# Mutating a nanobody against a peptidyl-prolyl cis-trans isomerase

Target, a eukaryotic peptidyl-prolyl cis-trans isomerase: MSQVRASHLLIKHRGSRRPASRLSDNITRSKEEAIEILLGLRAKIVAGEARFEDLSVQYSDCSSGSRGGDLGPFGRGMMQKPFEDATYALQVGELSGVVDTDSGVHVILRTA

Starting nanobody, numbered sequentially along the chain: EVQLVESGGGLVQAGGSLRLSCVASGITDDLEYAAWYRQPPGNERDWVATIRSSERYYADSVKGRFTVSRDNAKNTLYLQMNSLEPEDTATYYCWDALEMIWGQGTLVTVSS

Backbone model:
């Protein structure tokens, strides 16, 4: 029943359930290409070379990207299961590895 | 662009019933991961009910009174609300977990 708060950065690919976003009406990159992009962005965040929020605005295929990736608080049952499980396994302030869902590939930052 | 539109709200006396609808547009798949939330006046959004694949989950406060269901042919999520109480007064929002988007809401007012 406890809630968490997280932000995420989503890179969709042609295999995503809905391969379109605020950034593109037809996403054609492969899943492998999406993972490579996401890992590159993650590396910049970890190195302190870019802010998560700024990269989310610029690159995230989720509508939350326009809000720096912020999803607000949520409990179990709200998100797709792999996303939920990954978020609950993070400590506050921790950044996930690549999380794969029907939406695409994500990096998750737990903020509370 | 995926959009969610809620309808069916209104004024109802305590003990009454309402059925809310959430119609999804811009999708080519089912509302497989969707939920209802509500925001009472002056409060934060509270979870109400979730459909996740074939499973349905309910907040304790609505168990036995509310039923979530889905009509995939119409891309519509429903919330059947029975035995309504004044405490159920809120704006009710539909949520899609694939796009992580909210509808604009439909107001339910339950008078004593």
């Amino acid at each position: 029943m406890s809630q968490v708060r997280a932000s995420h950065l989503l890179i969709k690919h042609r295999g995503s359930r809905r391969p379109a976003s605020r950034l593109s009406d037809n996403i054609t990159r492969s899943k492998e290409e999406a993972i490579e992009i996401l890992l590159g962005l993650r590396a910049k965040i970890v190195a302190g070379e870019a802010r998560f929020e700024d990269l989310s605005v610029q690159y995230s295929d989720c509508s939350s990207g326009s809000r720096g990736g912020d999803l607000g608080p949520f409990g179990r049952g709200m998100m797709q299961k792999p996303f939920e499980d990954a978020t609950y396994a993070l400590q506050v302030g921790e950044l996930s590895g690549v999380v794969d869902t029907d939406s695409g590939v994500h990096v998750i930052l737990r903020t509370a | 662009e995926v959009q969610l539109v809620e309808s069916g709200g209104g004024l109802v006396q305590a003990g009454g019933s309402l059925r809310l609808s959430c119609v999804a547009s811009g999708i080519t798949d089912d509302l497989e991961y969707a939920a209802w939330y509500r925001q009472p006046p002056g409060n934060e959004r509270d979870w109400v009910a979730t459909i996740r694949s074939s499973e349905r989950y309910y907040a304790d406060s609505v168990k036995g009174r509310f039923t979530v269901s889905r009509d995939n042919a119409k891309n519509t999520l429903y919330l059947q609300m029975n035995s309504l109480e004044p405490e159920d007064t809120a704006t009710y929002y539909c949520w899609d977990a694939l796009e992580m988007i909210w509808g604009q809401g439909t107001l339910v007012t339950v008078s004593s």

All structures and outcomes here come from computed predictions of the interface, not from measurements.

## CDR3 and its neighbours

Would the binder bind better or worse after M100W? Neither; it is predicted to be similar, so the starting design remains the current lead. In CDR3, Met100 lies against target His8, Cys62, Leu71, Met79 and Phe83. Tryptophan also reaches target Ser103 and His106, but binder Trp95 and Trp102 lose their packing against target Met78 while new contacts form elsewhere. The gains and losses may cancel.

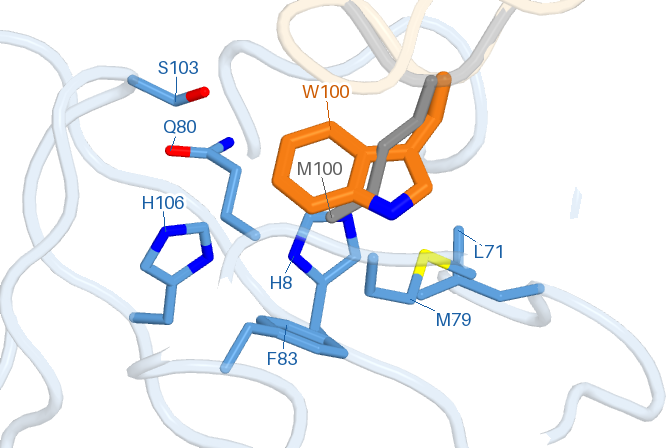
M100W, with the old side chain gray, the new one orange and target residues blue, including His8, Phe83 and His106. Each close-up shows one of several predicted models, with close polar atoms joined by dashes; a bond that most other predictions lack is treated as absent in the text.

How does the L98E variant bind compared with the current lead? About equally in the prediction, and it is not kept. CDR3's Leu98 touches target Arg17, Arg18 and Asp102, and its backbone hydrogen-bonds to Ser103. Glutamate adds salt bridges to both arginines, but repulsion from nearby Asp102 may offset them.

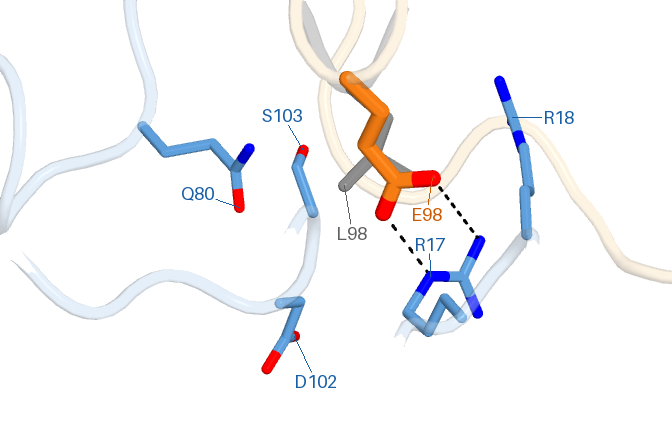
L98E beside target Arg17, Arg18 and Asp102.

Does E99T give better affinity than the current lead has? No, predicted affinity is far poorer, and Glu99 stays. This CDR3 glutamate forms salt bridges with target Lys12 and Arg18. With short, neutral threonine, the binder cannot be placed reliably, suggesting that those charge pairs help anchor it.

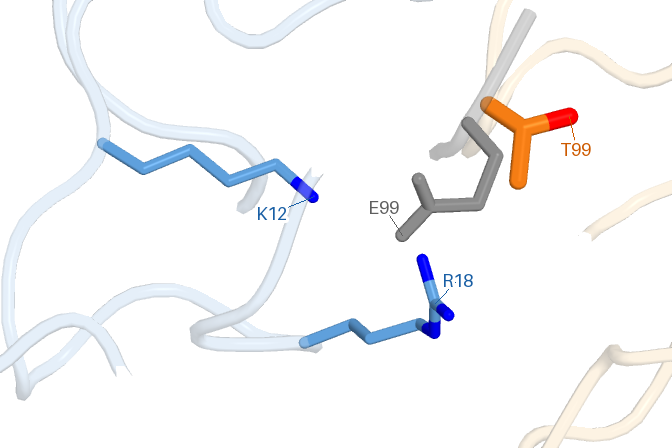
E99T with target Lys12 and Arg18.

True or false: the M100F variant binds less tightly than the current lead. False; it is predicted to bind more tightly and becomes the current lead. Phenylalanine keeps methionine's partners and adds target His106, while binder Tyr33 gains contact with target Asp102. A rigid ring probably fills this largely hydrophobic pocket well, without the rearrangement seen with tryptophan.

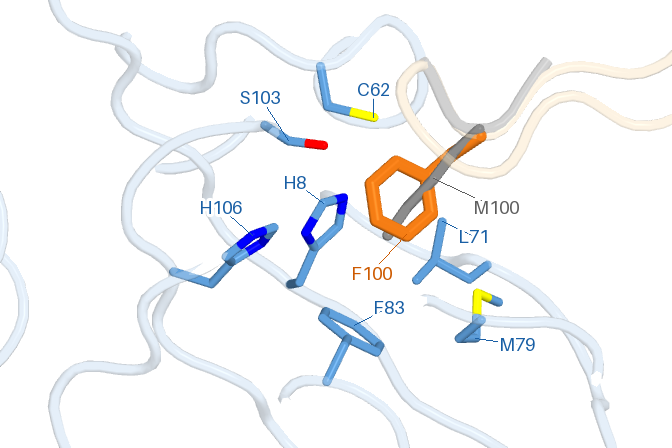
M100F among target His8, Cys62, Leu71, Met79, Phe83 and His106.

How does predicted affinity change with D96Q+E99A? It falls sharply, and neither mutation is kept. Binder Asp96 pairs with target Arg18, and Glu99 with both Lys12 and Arg18. Removing both CDR3 charges leaves no dependable model of the complex. This agrees with E99T, though the share due to Asp96 is unknown.

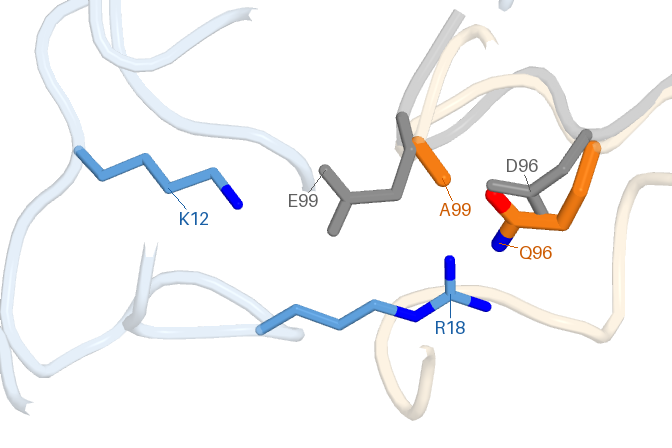
D96Q+E99A laid onto the earlier design's pose, near target Lys12 and Arg18.

Would binding be better or worse after Y33F+L98Y? Better, according to the prediction, and both mutations join M100F in the current lead. In CDR1, Phe33 gives up tyrosine's packing and hydrogen bond with target Asp102, keeps Gln80 and gains Met79. Binder Tyr98 gains target Gln80 and no longer packs against Ser103, though the backbone hydrogen bond survives. Its ring may suit the flat ends of target Arg17 and Arg18, but this variant alone cannot divide the credit.

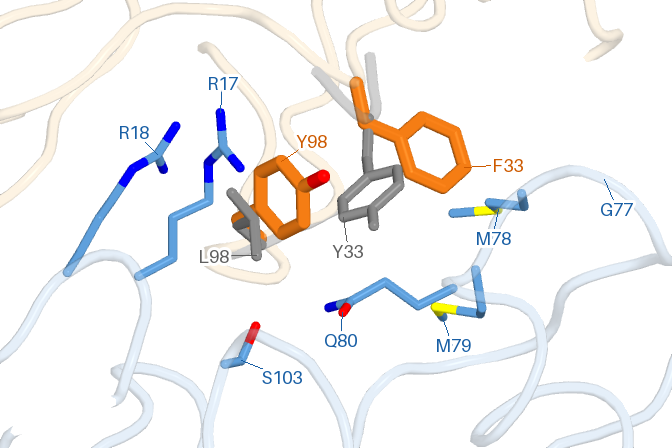
Y33F+L98Y with target Arg17, Arg18, Met79 and Gln80.

How does the Y98E+F100Y variant bind compared with the current lead? Far more weakly in the prediction, so it is dropped. Binder Glu98 gains hydrogen bonds to target Ser103 but loses Gln80 and sits near the like charge of Asp102. Binder Tyr100 hydrogen-bonds to target Gln80 and loses Cys62. Charge repulsion, the lost ring at 98 or a hydroxyl in a greasy pocket could each contribute.

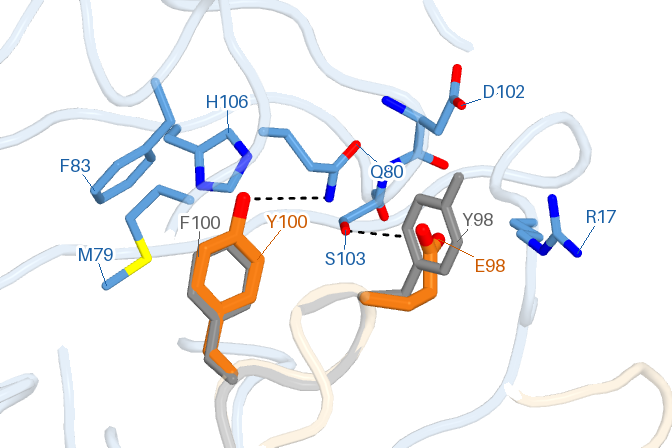
Y98E+F100Y near target Arg17, Gln80, Phe83, Asp102 and Ser103.

Does W95S+A97Q improve on the current lead's affinity? No, computed affinity is much poorer, and the pair is discarded. CDR3's Trp95 rests against target Met78 and Met79 and hydrogen-bonds to the Met78 backbone, whereas serine makes no lasting contact. Binder Gln97 supplies its own bond to that backbone, but framework Trp102 loses contact with Met78. Lost hydrophobic packing is a plausible cause, although neither mutation is tested alone.

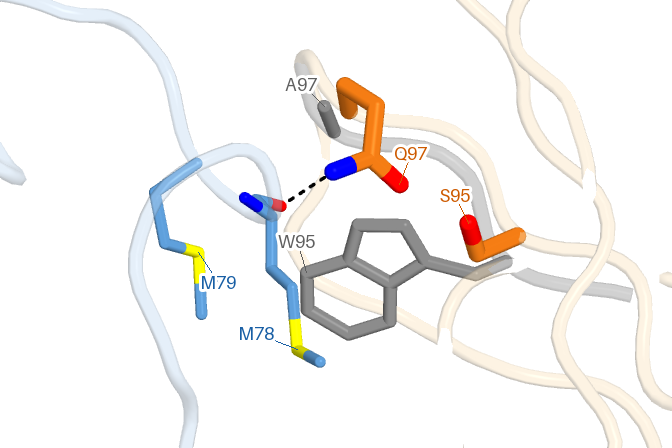
W95S+A97Q beside target Met78 and Met79.

## CDR1 beside target Arg17

True or false: the E32D variant binds less tightly than the current lead. False; modelled binding is roughly equal, and Glu32 stays. This CDR1 glutamate lies against target Arg17. The shorter aspartate forms a salt bridge with it, to no evident benefit.

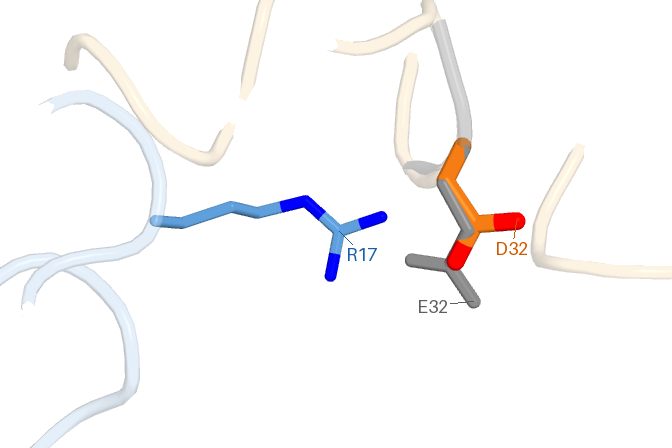
E32D next to target Arg17.

What happens to predicted affinity with E32G? It holds steady, and the current lead is unchanged. Glycine only grazes target Arg17, while binder Tyr98 gains a hydrogen bond to that arginine. Together with E32D, this suggests that the side chain at 32 matters little.

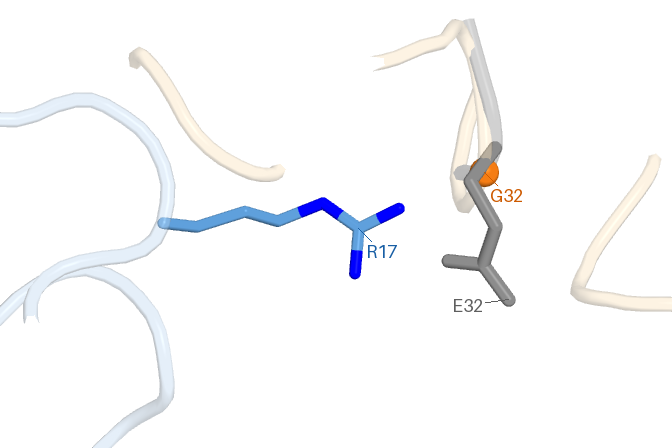
E32G next to target Arg17.

## The aromatic residues of CDR3 and CDR1

Would the binder bind better or worse after Y98S? Worse, by prediction, so Tyr98 stays. Serine preserves the backbone hydrogen bond to target Ser103 but loses the ring's packing against Arg17, Arg18, Gln80 and Asp102. It is probably too small to span that surface.

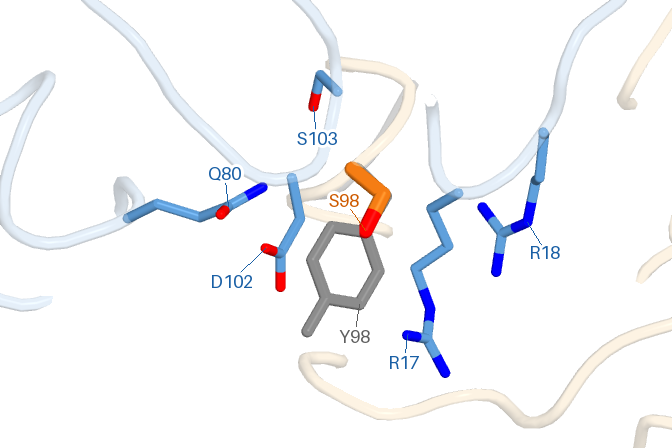
Y98S with target Arg17, Arg18, Gln80, Asp102 and Ser103.

How does the F33I+F100L variant compare with the current lead? It is predicted to bind far more weakly and is set aside. Binder Ile33 keeps target Gln80 but loses Met79, and binder Leu100 loses target His8, Phe83 and His106. Contacts from binder Trp95 and Trp102 to target Met78 also thin out. The smaller side chains seem to leave space unfilled, though their separate effects are unknown.

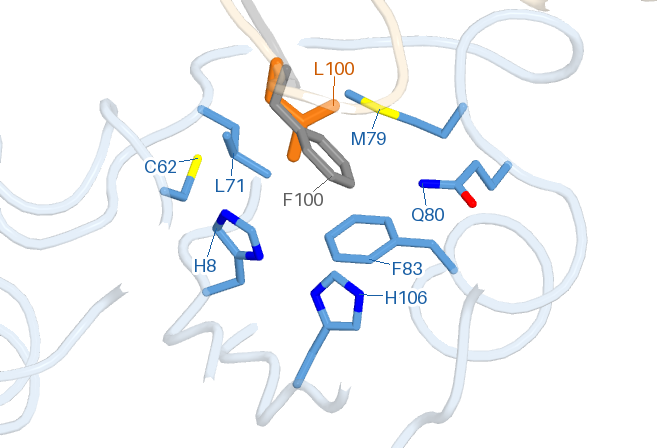
F100L among target His8, Leu71, Met79, Phe83 and His106.

Does Y98N give better affinity than the current lead has? No, expected affinity is poorer, and the mutation is dropped. Asparagine still touches target Arg17 and keeps the backbone bond to Ser103, but loses Arg18, Gln80 and Asp102. Binder Asp29 and Asp30 also let go of target Arg18. As with serine, a small polar group appears unable to replace the ring.

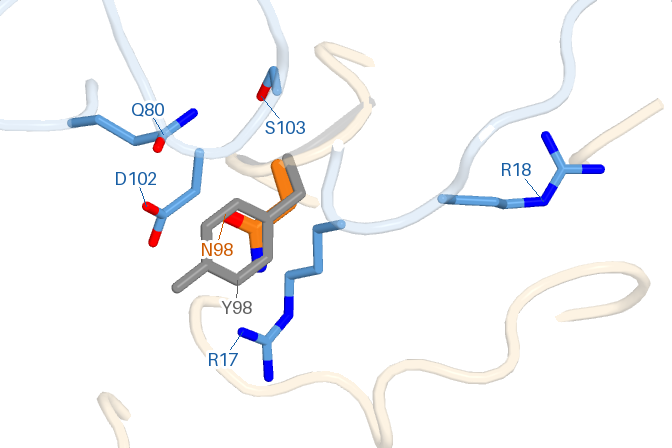
Y98N near target Arg17, Arg18, Gln80 and Asp102.

True or false: the Y98L variant binds less tightly than the current lead. True in the prediction, so tyrosine is retained. Leucine keeps target Arg17, Arg18 and Gln80 but misses Asp102, and binder Asp30 and Glu32 lose arginine contacts. Because Phe33 remains, this reversal shows that Tyr98 itself helps in the current lead. Whether Y33F also helps stays open.

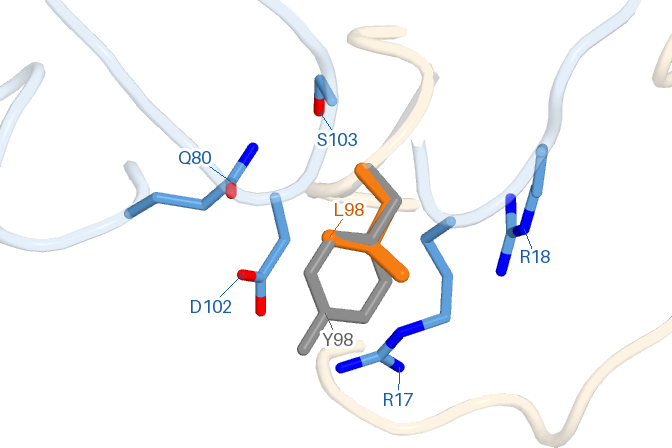
Y98L beside target Arg17, Arg18, Gln80 and Asp102.

## CDR2

How does predicted affinity respond to R56I? It holds steady, and Arg56 stays. Neither arginine nor isoleucine at this CDR2 position makes persistent contact with the target, which probably explains why removing the charge matters so little.

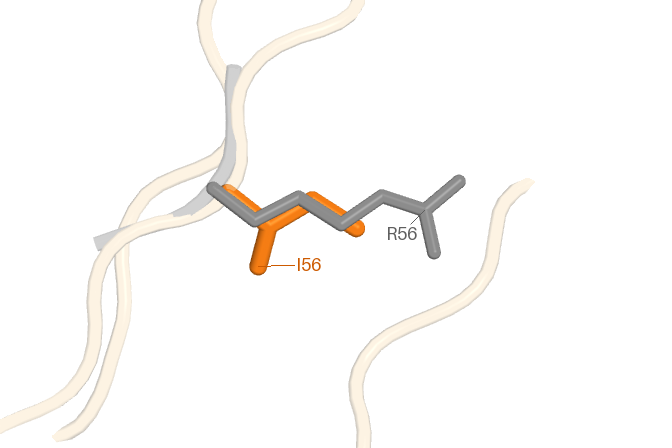
R56I, with no target residue close enough to be drawn.

## Around target Lys12, Arg17 and Arg18

Would binding be better or worse after D29Y? Neither; it is expected to be similar, and Asp29 stays. In CDR1, tyrosine keeps aspartate's packing against target Arg17 and Arg18 but loses the salt bridges. Binder Val2 gains contact with Arg18 as binder Asp96 and Tyr98 lose theirs. The contacts do not readily explain why these losses cost so little.

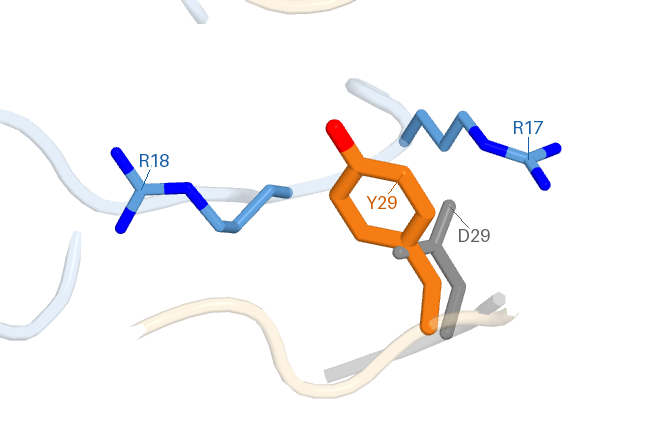
D29Y beside target Arg17 and Arg18.

How does the T28S+E99D variant bind compared with the current lead? Much the same in the prediction, so it is not adopted. CDR1's Thr28 has no stable target contact, and serine merely brushes target Arg17, Arg18 and Pro19. Binder Asp99 loses glutamate's packing against target Arg18 but keeps the salt bridges to Lys12 and Arg18. Set beside E99T, this suggests that charge matters more than length at 99.

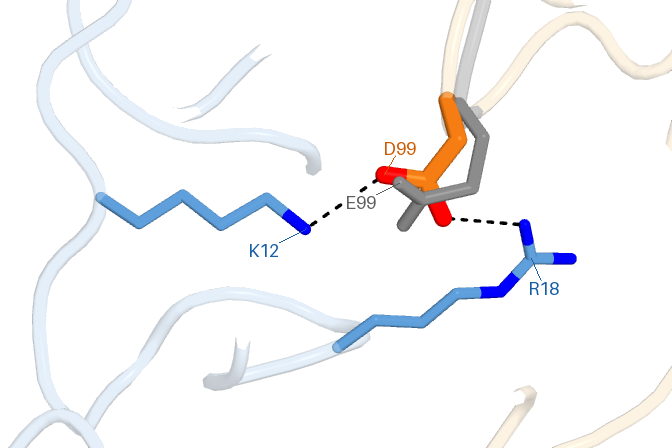
E99D with target Lys12 and Arg18.

## The whole interface

The best design carries Y33F+L98Y+M100F. It is predicted to bind far better than the starting nanobody, and its interface is modelled with confidence.

Final sequence: EVQLVESGGGLVQAGGSLRLSCVASGITDDLEFAAWYRQPPGNERDWVATIRSSERYYADSVKGRFTVSRDNAKNTLYLQMNSLEPEDTATYYCWDAYEFIWGQGTLVTVSS

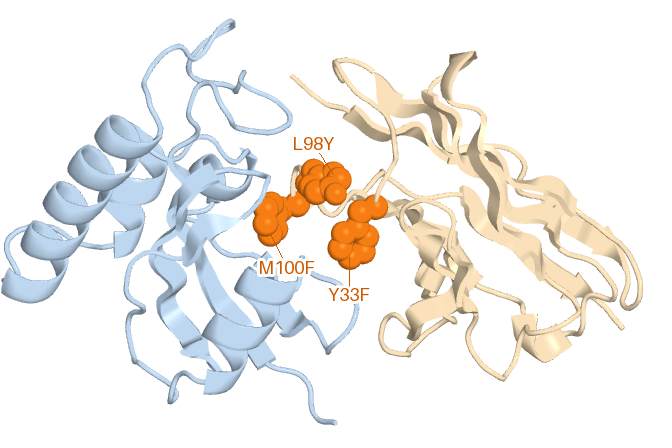
The final complex, with the target pale blue, the binder pale orange and the Y33F+L98Y+M100F side chains as orange spheres.

The predictions favor an interface carried by CDR3. At binder position 100 they prefer phenylalanine, in the pocket formed by target His8, Cys62, Leu71, Met79, Phe83 and His106; tryptophan does no better than methionine. At 99 they favor an acidic side chain paired with target Lys12 and Arg18. At 98 they favor tyrosine, lying across target Arg17, Arg18, Gln80 and Asp102, over leucine, serine or asparagine. Binder Trp95, against target Met78 and Met79, and binder Phe33, against Met79 and Gln80, look worth keeping, though that evidence comes only from paired mutations.

The predictions argue against removing the charge at 99 or shrinking the side chain at 98, and against the pairs W95S+A97Q, Y98E+F100Y and F33I+F100L. Binder positions 28, 29, 32 and 56 tolerate the mutations tried without gain. Added salt bridges to the target's arginines bring no predicted benefit in these variants, whereas well-fitted aromatic rings do.